Varying an antibody against a phage integrase domain

A proline sits in a helical stretch of the target, offering its nonpolar ring amid charged side chains and close to a threonine-bearing loop. It belongs to a phage integrase central domain-containing protein from Streptomyces, and the binder facing it is an antibody Fv. Every structure and binding effect described here is computed, not measured.

The target sequence: MKTFARKVDAEAERTKMESRLNDGSYRDPAAARVKFAEVAESWLAAQLRLKRSTRSRYRGVLDVHVIPKWGTTPLDRIHFEDIAEWLADLLSSEATGGRKLSPRSVRKAYVVLSRVLGYAVKARRLAANPAVGVPCRR

The starting antibody: VH: QVQLVQSGAEVKKPGASVKVSCKAFGYTFDEHIMHWVRQAPGQGLEWVGWIYPDDGETRYAQKFQGRVTMTRDTSISTAYMELSRLRSDDTAVYYCARQNHTLFRALDSWGQGTMVTVSS VL: DIQMTQSPSSVSASVGDRVTIACQASQHIDYSLNWYQQRPGKAPQLLIYAADSLLSGVPSRFSGSGSGTDFTLTINSLQPEDFATYYCQQNKQVSFTFGGGTKLEIK

Here is the predicted structure of the unmutated complex.
Amino acid sequence: MKTFARKVDAEAERTKMESRLNDGSYRDPAAARVKFAEVAESWLAAQLRLKRSTRSRYRGVLDVHVIPKWGTTPLDRIHFEDIAEWLADLLSSEATGGRKLSPRSVRKAYVVLSRVLGYAVKARRLAANPAVGVPCRR
Amino acid sequence: QVQLVQSGAEVKKPGASVKVSCKAFGYTFDEHIMHWVRQAPGQGLEWVGWIYPDDGETRYAQKFQGRVTMTRDTSISTAYMELSRLRSDDTAVYYCARQNHTLFRALDSWGQGTMVTVSS
Amino acid sequence: DIQMTQSPSSVSASVGDRVTIACQASQHIDYSLNWYQQRPGKAPQLLIYAADSLLSGVPSRFSGSGSGTDFTLTINSLQPEDFATYYCQQNKQVSFTFGGGTKLEIK
């Protein structure tokens, strides 16, 4: 048995792994340690039907709003409650360096994040999309 | 091959403005955020801000709010930084640097630098 | 803004030595930490991105490690061309900040 300052975290992770194995939803833990930006690039590259202008808009949303927060975050450390907090912060001036985003811009950032994470689920890098159900104003 | 070529050295008096240019070669200018970073003589690197050339969105360091304006001309792949109400402590080398989205937003290509000297 | 503290501010070392440079962020930045080398009179050059990823063409004697708030650049077996100033830089936020720099001098 490992004795760490994070014993509770280690036990929770083991239990989650066992649950995934039991219900057939297991994903390789190393695949979930891939950083968000890597998956975002793969996702955008896979958008073969996008017009150039739409791809450029997604590039902007990623580079300006989404990747600054999430780009180097491993996929398995992106949680529902952190996404909710992030979206709330985007509506305030603190998280954006003194310039809050409109609800429409926050919605765009949320949609892009959710689509990248949904792509990660389809690519078997995550068991479930943590962005699903996060409240986001229109 | 990516290259950023900046305008030449400038000498200005306090209270004046300066506009530095940065012409980009070898990549799709519109798709990469361009940063400006300065370095006073003998000092470290200081971030000034960035511009996203596609739509012209900018972000400036708080210290420069109200004094800096970043613009671009996509038809000639050129970014600009204008600093107004110059002071002697604005004397520095000003660099443009490209943000590379495939390298986690790191600054992978830098211009040669533009020396701006502010003296009375 | 997130403050970046580099240590030491300077270090003297000999060719062949191993040198470690530390960088500390004032808040958690995951892996959003880059390292740059600046030789005298030259523009900075990227060495390492995302804390530990070596840019193509950078010698393998350079390595980066760390996450969260504490980061390290290590140079194994120093070469004459490695005598320069090294900067860490966070890009977790939309506003970037640099560390104060570490000047590596030949002993």

Numbering is sequential along each chain. At the start, heavy Arg105 and light Val94 rest against that proline, target Pro68. Heavy Trp50 covers target Val64, while heavy Phe104 and the light chain's CDR-L1 loop meet at target Thr72. Each variant is made from, and compared with, the best design so far, called the parent sequence.

Heavy I33T + E57K + R105K is predicted to be strongly damaging. In the parent sequence, heavy Ile33 and Glu57 graze the helix around target Val64, and Arg105 lies on target Ile67 and Pro68. Lysine keeps arginine's charge but lacks its broad, flat tip. That may matter, though the variant has no reliable pose to show it.

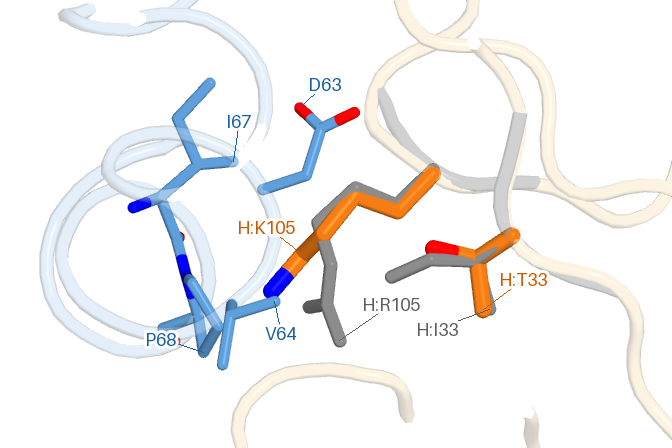
Heavy R105K + I33T overlaid on the parent pose, with old side chains gray, new ones orange, and target Asp63, Val64, Ile67 and Pro68 blue. In every panel, a dashed line is a polar contact in that particular model; the discussion ignores those that don't recur across predictions.

For heavy D30K + heavy E57R + light A50I, the predicted effect is sharply negative. Two peripheral acids turn positive, one beside target Arg52, where repulsion is plausible. Light Ala50, whose backbone hydrogen-bonds to target Lys35, also gains bulk. The antibody can no longer be placed with confidence.

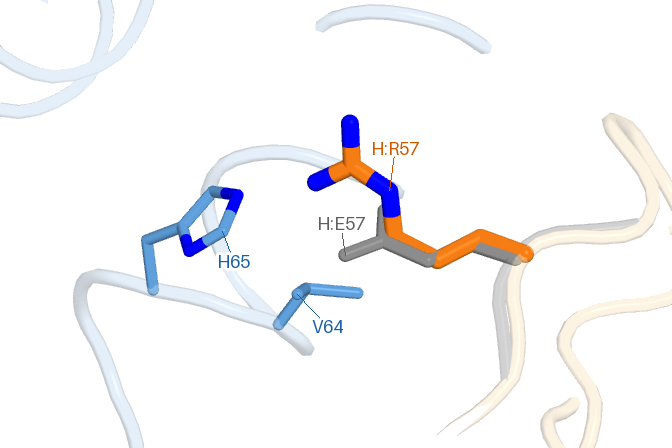
Heavy E57R overlaid on the parent pose beside target Val64 and His65.

Heavy F104L + light S32D is expected to be a much weaker binder. Heavy Phe104 in CDR-H3 spreads across target Lys35, Ala37, Glu38, Gly71 and Thr72, and light Ser32 hydrogen-bonds to that threonine. Losing the ring or adding a charge nearby could disrupt this patch, but the new pose is uncertain.

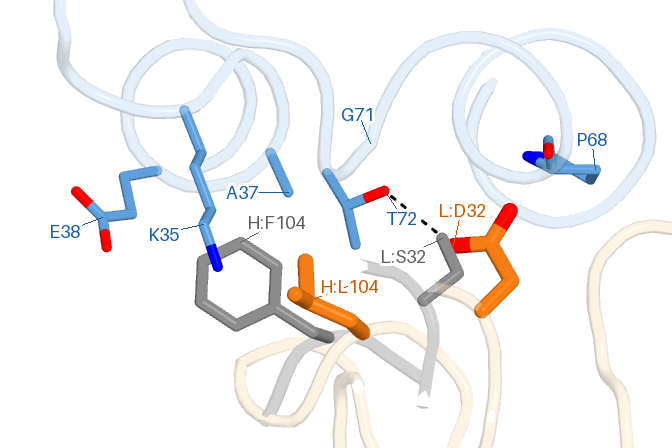
Heavy F104L + light S32D with target Lys35, Ala37, Glu38, Gly71 and Thr72.

Heavy R59N + light Q93L + light V94N is predicted to be beneficial and becomes the parent sequence. Heavy Asn59 removes a positive charge near target Arg99. In CDR-L3, Asn94 trades packing on target Pro68 for a hydrogen bond to the backbone of target Val64, while Leu93 finds no lasting contact. Charge relief or the new bond may outweigh the loss of CDR-L1 hydrogen bonds to target Thr72 and Thr73.

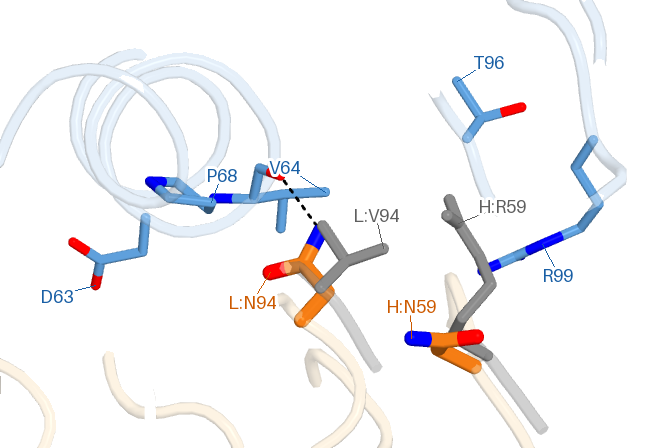
Light V94N + heavy R59N with target Val64, Pro68 and Arg99.

Heavy I33Y + light Y31E is predicted to be neutral and is not kept. Where heavy Ile33 leans on target Asp63, tyrosine also reaches Val64 and hydrogen-bonds to the Gly60 backbone. Light Glu31 replaces glancing contacts with packing and a hydrogen bond at target Thr72. The cost of stripping water from these polar groups may cancel the gains.

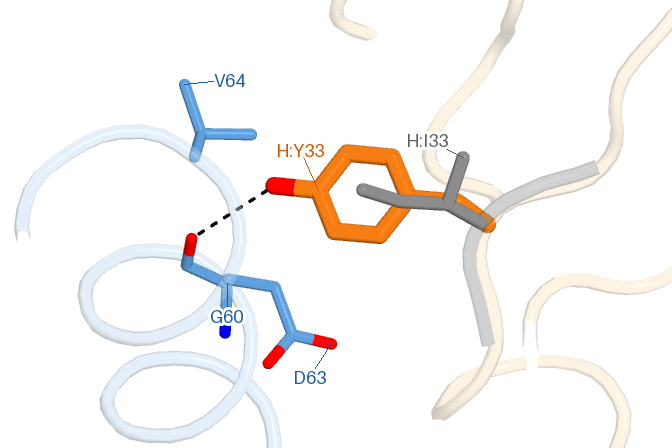
Heavy I33Y with target Gly60, Asp63 and Val64.

Heavy H101W + light D30L is predicted to be highly deleterious. Heavy His101 lies against target Arg59 and hydrogen-bonds to it, whereas light Asp30 only brushes target Thr72. Tryptophan may be too large for the histidine's space, although no dependable pose emerges and either change could be responsible.

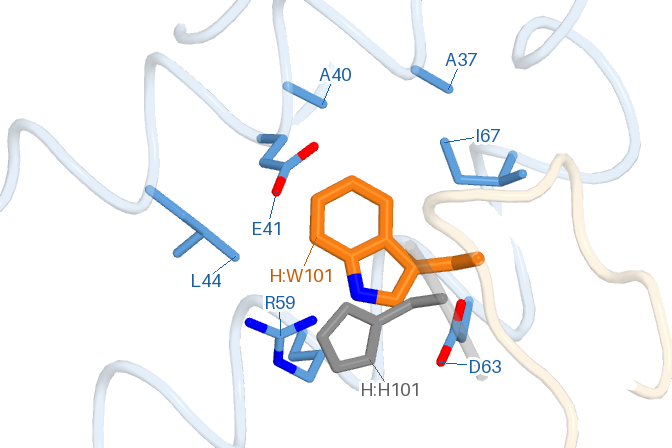
Heavy H101W among target Glu41, Leu44, Arg59 and Asp63.

The predicted effect of heavy N59R + light K92D is positive, and both changes carry forward. The antibody shifts, so the restored arginine skims target Val64. Heavy Tyr52 gains packing on that valine, light Tyr31 meets target Pro74, and light Asp30 regains its bond to target Thr73, while heavy Thr58 loses one to target Arg99. Light Asp92 may suit the surroundings of target Lys69 better than lysine does, though it forms no salt bridge.

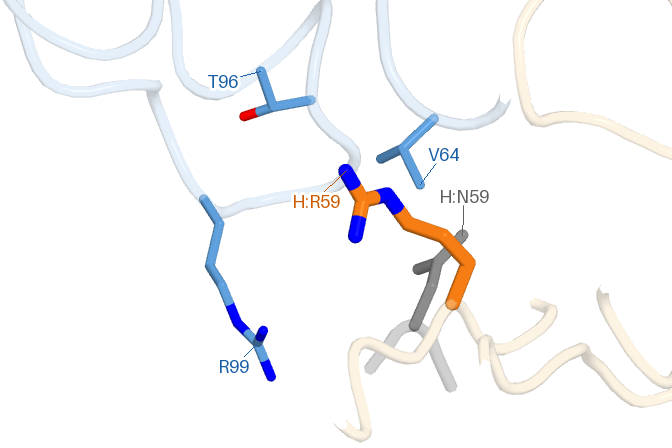
Heavy N59R with target Val64, Thr96 and Arg99.

With heavy H101Y + T102K, the antibody is expected to be a far weaker binder. Tyr101 keeps histidine's packing on target Arg59 and adds target Glu41, while heavy position 102 has no stable partner before or after. Heavy Asp54 even gains a hydrogen bond to target Ser56, so the contacts do not explain the loss.

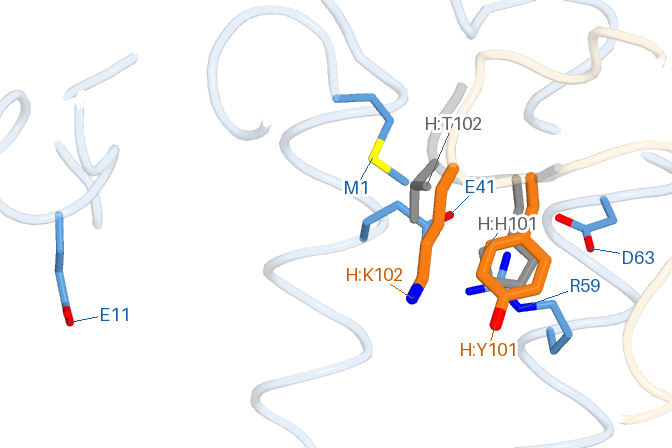
Heavy H101Y + T102K with target Glu11, Glu41, Arg59 and Asp63.

Heavy I33L + light L54M + light S56G is predicted to be damaging. Leucine only grazes target Asp63, where isoleucine sits snugly, suggesting that branching matters. Neither light position engages the target steadily, but their changes could alter CDR-L2's shape.

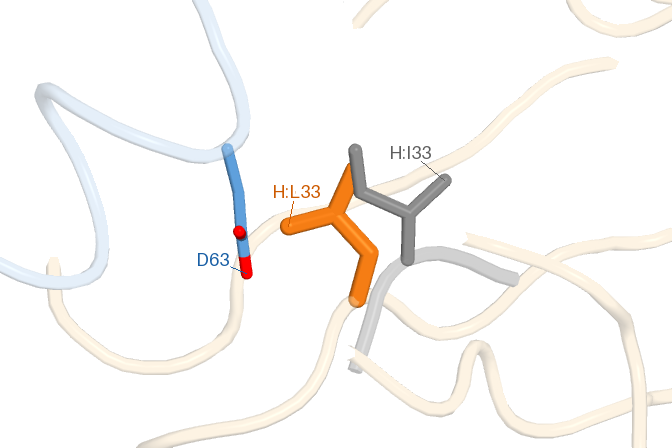
Heavy I33L beside target Asp63.

Heavy F104Y + light L54Y has a strongly negative predicted effect. Heavy Tyr104 retains most of phenylalanine's contacts but loses target Glu38, the pose shifts, and light Asp30 lets go of target Thr73. The added hydroxyl may fit poorly, though light Tyr54 could contribute without contacting the target.

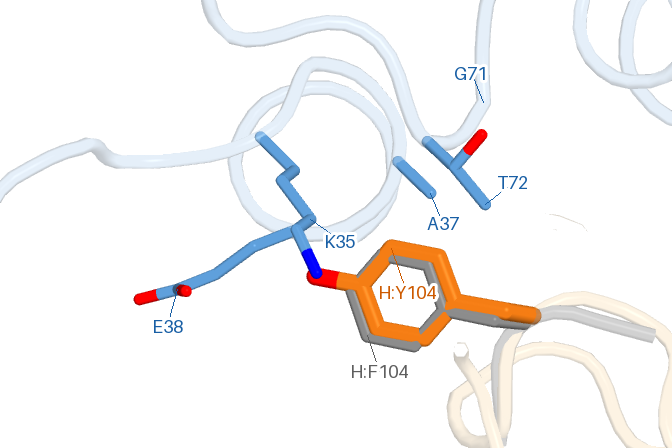
Heavy F104Y with target Lys35, Ala37, Glu38, Gly71 and Thr72.

Light I29K is predicted to be severely damaging. Isoleucine makes only slight contact with target Thr72, yet with lysine that contact disappears and the antibody adopts a different pose. A hydrophobic residue here commonly anchors CDR-L1, so a charge may unsettle the loop.

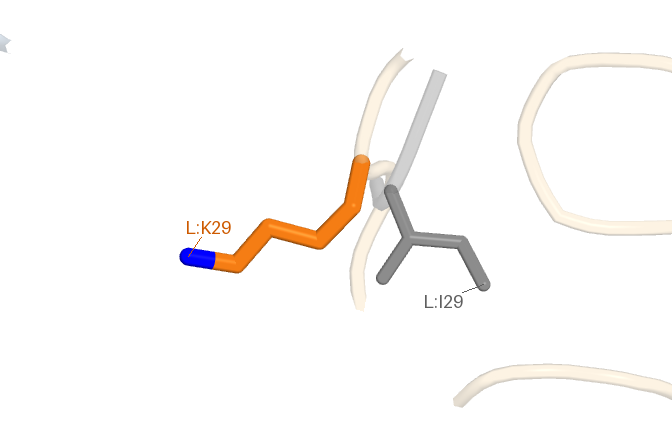
Light I29K, with the parent antibody overlaid on the variant's pose.

For heavy T102L + light S32Y + light S53Y, the predicted effect is very negative. Heavy Thr102 and light Ser53 have no regular target partners, but light Ser32 hydrogen-bonds to target Thr72. A tyrosine could crowd that junction, though the variant's placement is too uncertain to tell.

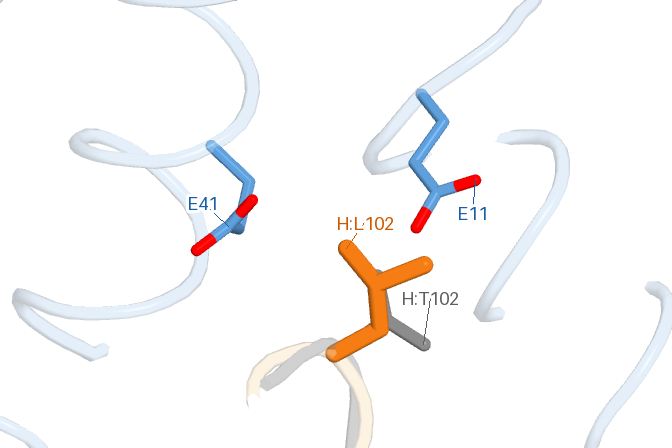
Heavy T102L overlaid on the parent pose near target Glu11 and Glu41.

Light I29N + L93W is expected to be a much weaker binder. In the current parent sequence, Leu93 rests on target Lys69 and shares a backbone hydrogen bond with target Pro68. Tryptophan might disturb that fit, while Asn29 removes the presumed CDR-L1 anchor. No trustworthy pose results.

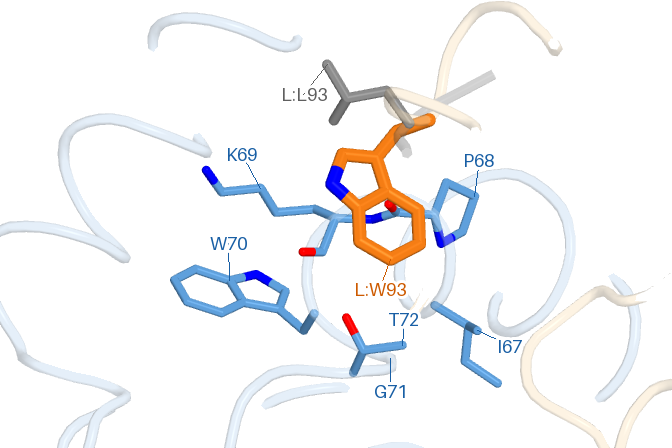
Light L93W overlaid on the parent pose beside target Pro68, Lys69 and Trp70.

Light L54D is predicted to be strongly deleterious, leaving the binding pose unresolved. Leu54 has no consistent target contact, so the interface offers no direct explanation. The leucine may instead support CDR-L2 from within.

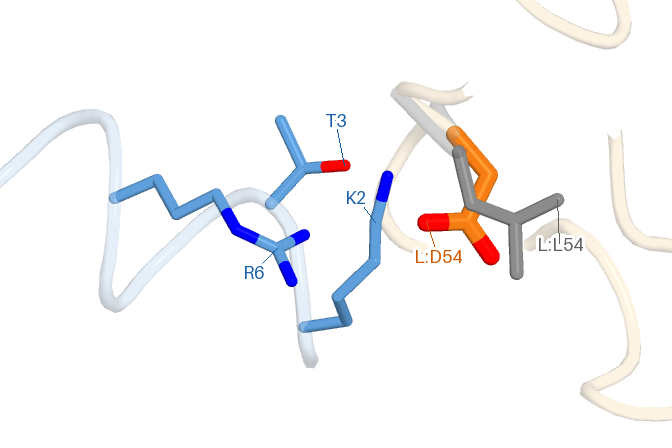
Light L54D overlaid on the parent pose near target Lys2, Thr3 and Arg6.

Heavy R105E + light S56H is predicted to be very damaging and yields no convincing pose. Glutamate shortens the side chain lying across target Ile67 and Pro68 and reverses its charge. Since light Ser56 does not engage the target, the heavy change seems the likelier cause.

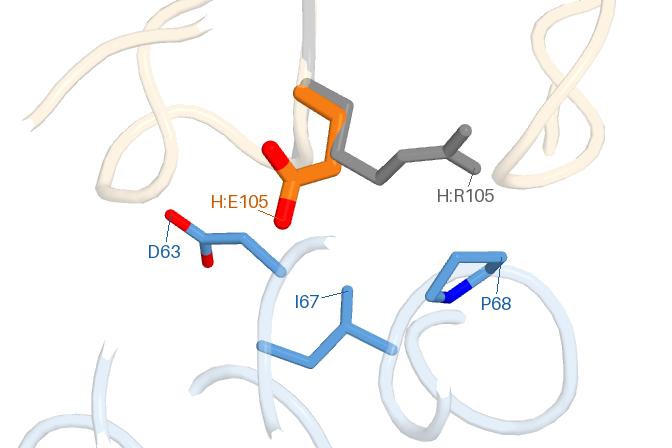
Heavy R105E overlaid on the parent pose with target Asp63, Ile67 and Pro68.

Light S32N is predicted to be advantageous and is kept. Like serine, asparagine hydrogen-bonds to target Thr72, but it also presses against that residue. A slightly larger, uncharged side chain seems to fill the space better, even though light Asp30 loses its bond to target Thr73.

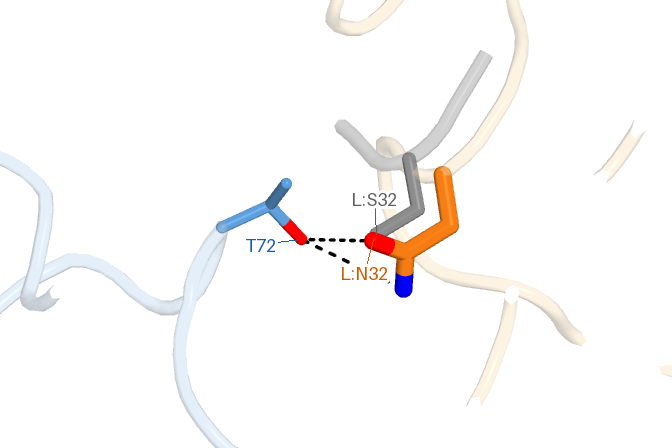
Light S32N beside target Thr72.

The best design overall carries light S32N + K92D + Q93L + V94N, with its heavy chain back at the starting sequence. It is expected to be a far stronger binder than the start, and its interface is modelled with moderate confidence.

Its sequence: VH: QVQLVQSGAEVKKPGASVKVSCKAFGYTFDEHIMHWVRQAPGQGLEWVGWIYPDDGETRYAQKFQGRVTMTRDTSISTAYMELSRLRSDDTAVYYCARQNHTLFRALDSWGQGTMVTVSS VL: DIQMTQSPSSVSASVGDRVTIACQASQHIDYNLNWYQQRPGKAPQLLIYAADSLLSGVPSRFSGSGSGTDFTLTINSLQPEDFATYYCQQNDLNSFTFGGGTKLEIK

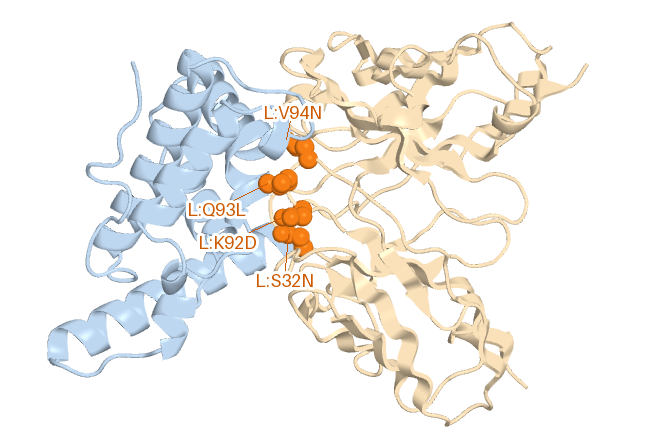
The final complex, with the target pale blue, the antibody pale orange and side chains that differ from the start as orange spheres.

For this target, the predictions favor broad packing from the heavy chain: Phe104 between target Ala37 and Thr72, Arg105 across target Ile67 and Pro68, and aromatic Trp50 and Tyr52 on target Val64. Compact heavy His101 links target Arg59 and Asp63, with branched heavy Ile33 also against that aspartate. From the light chain they favor neutral hydrogen-bonding groups, Asn32 at target Thr72 and Asn94 at the target Val64 backbone, flanked by light Tyr31 and Leu93. Of the retained changes, only light S32N shows its benefit in isolation.

The predictions disfavor lysine at light 29 and aspartate at light 54, where hydrophobic residues appear to matter despite little or no target contact. Less certainly, because these changes come in combinations, they argue against large rings at heavy 101 or light 32, an acid at light 32, and replacing heavy Phe104 or Arg105.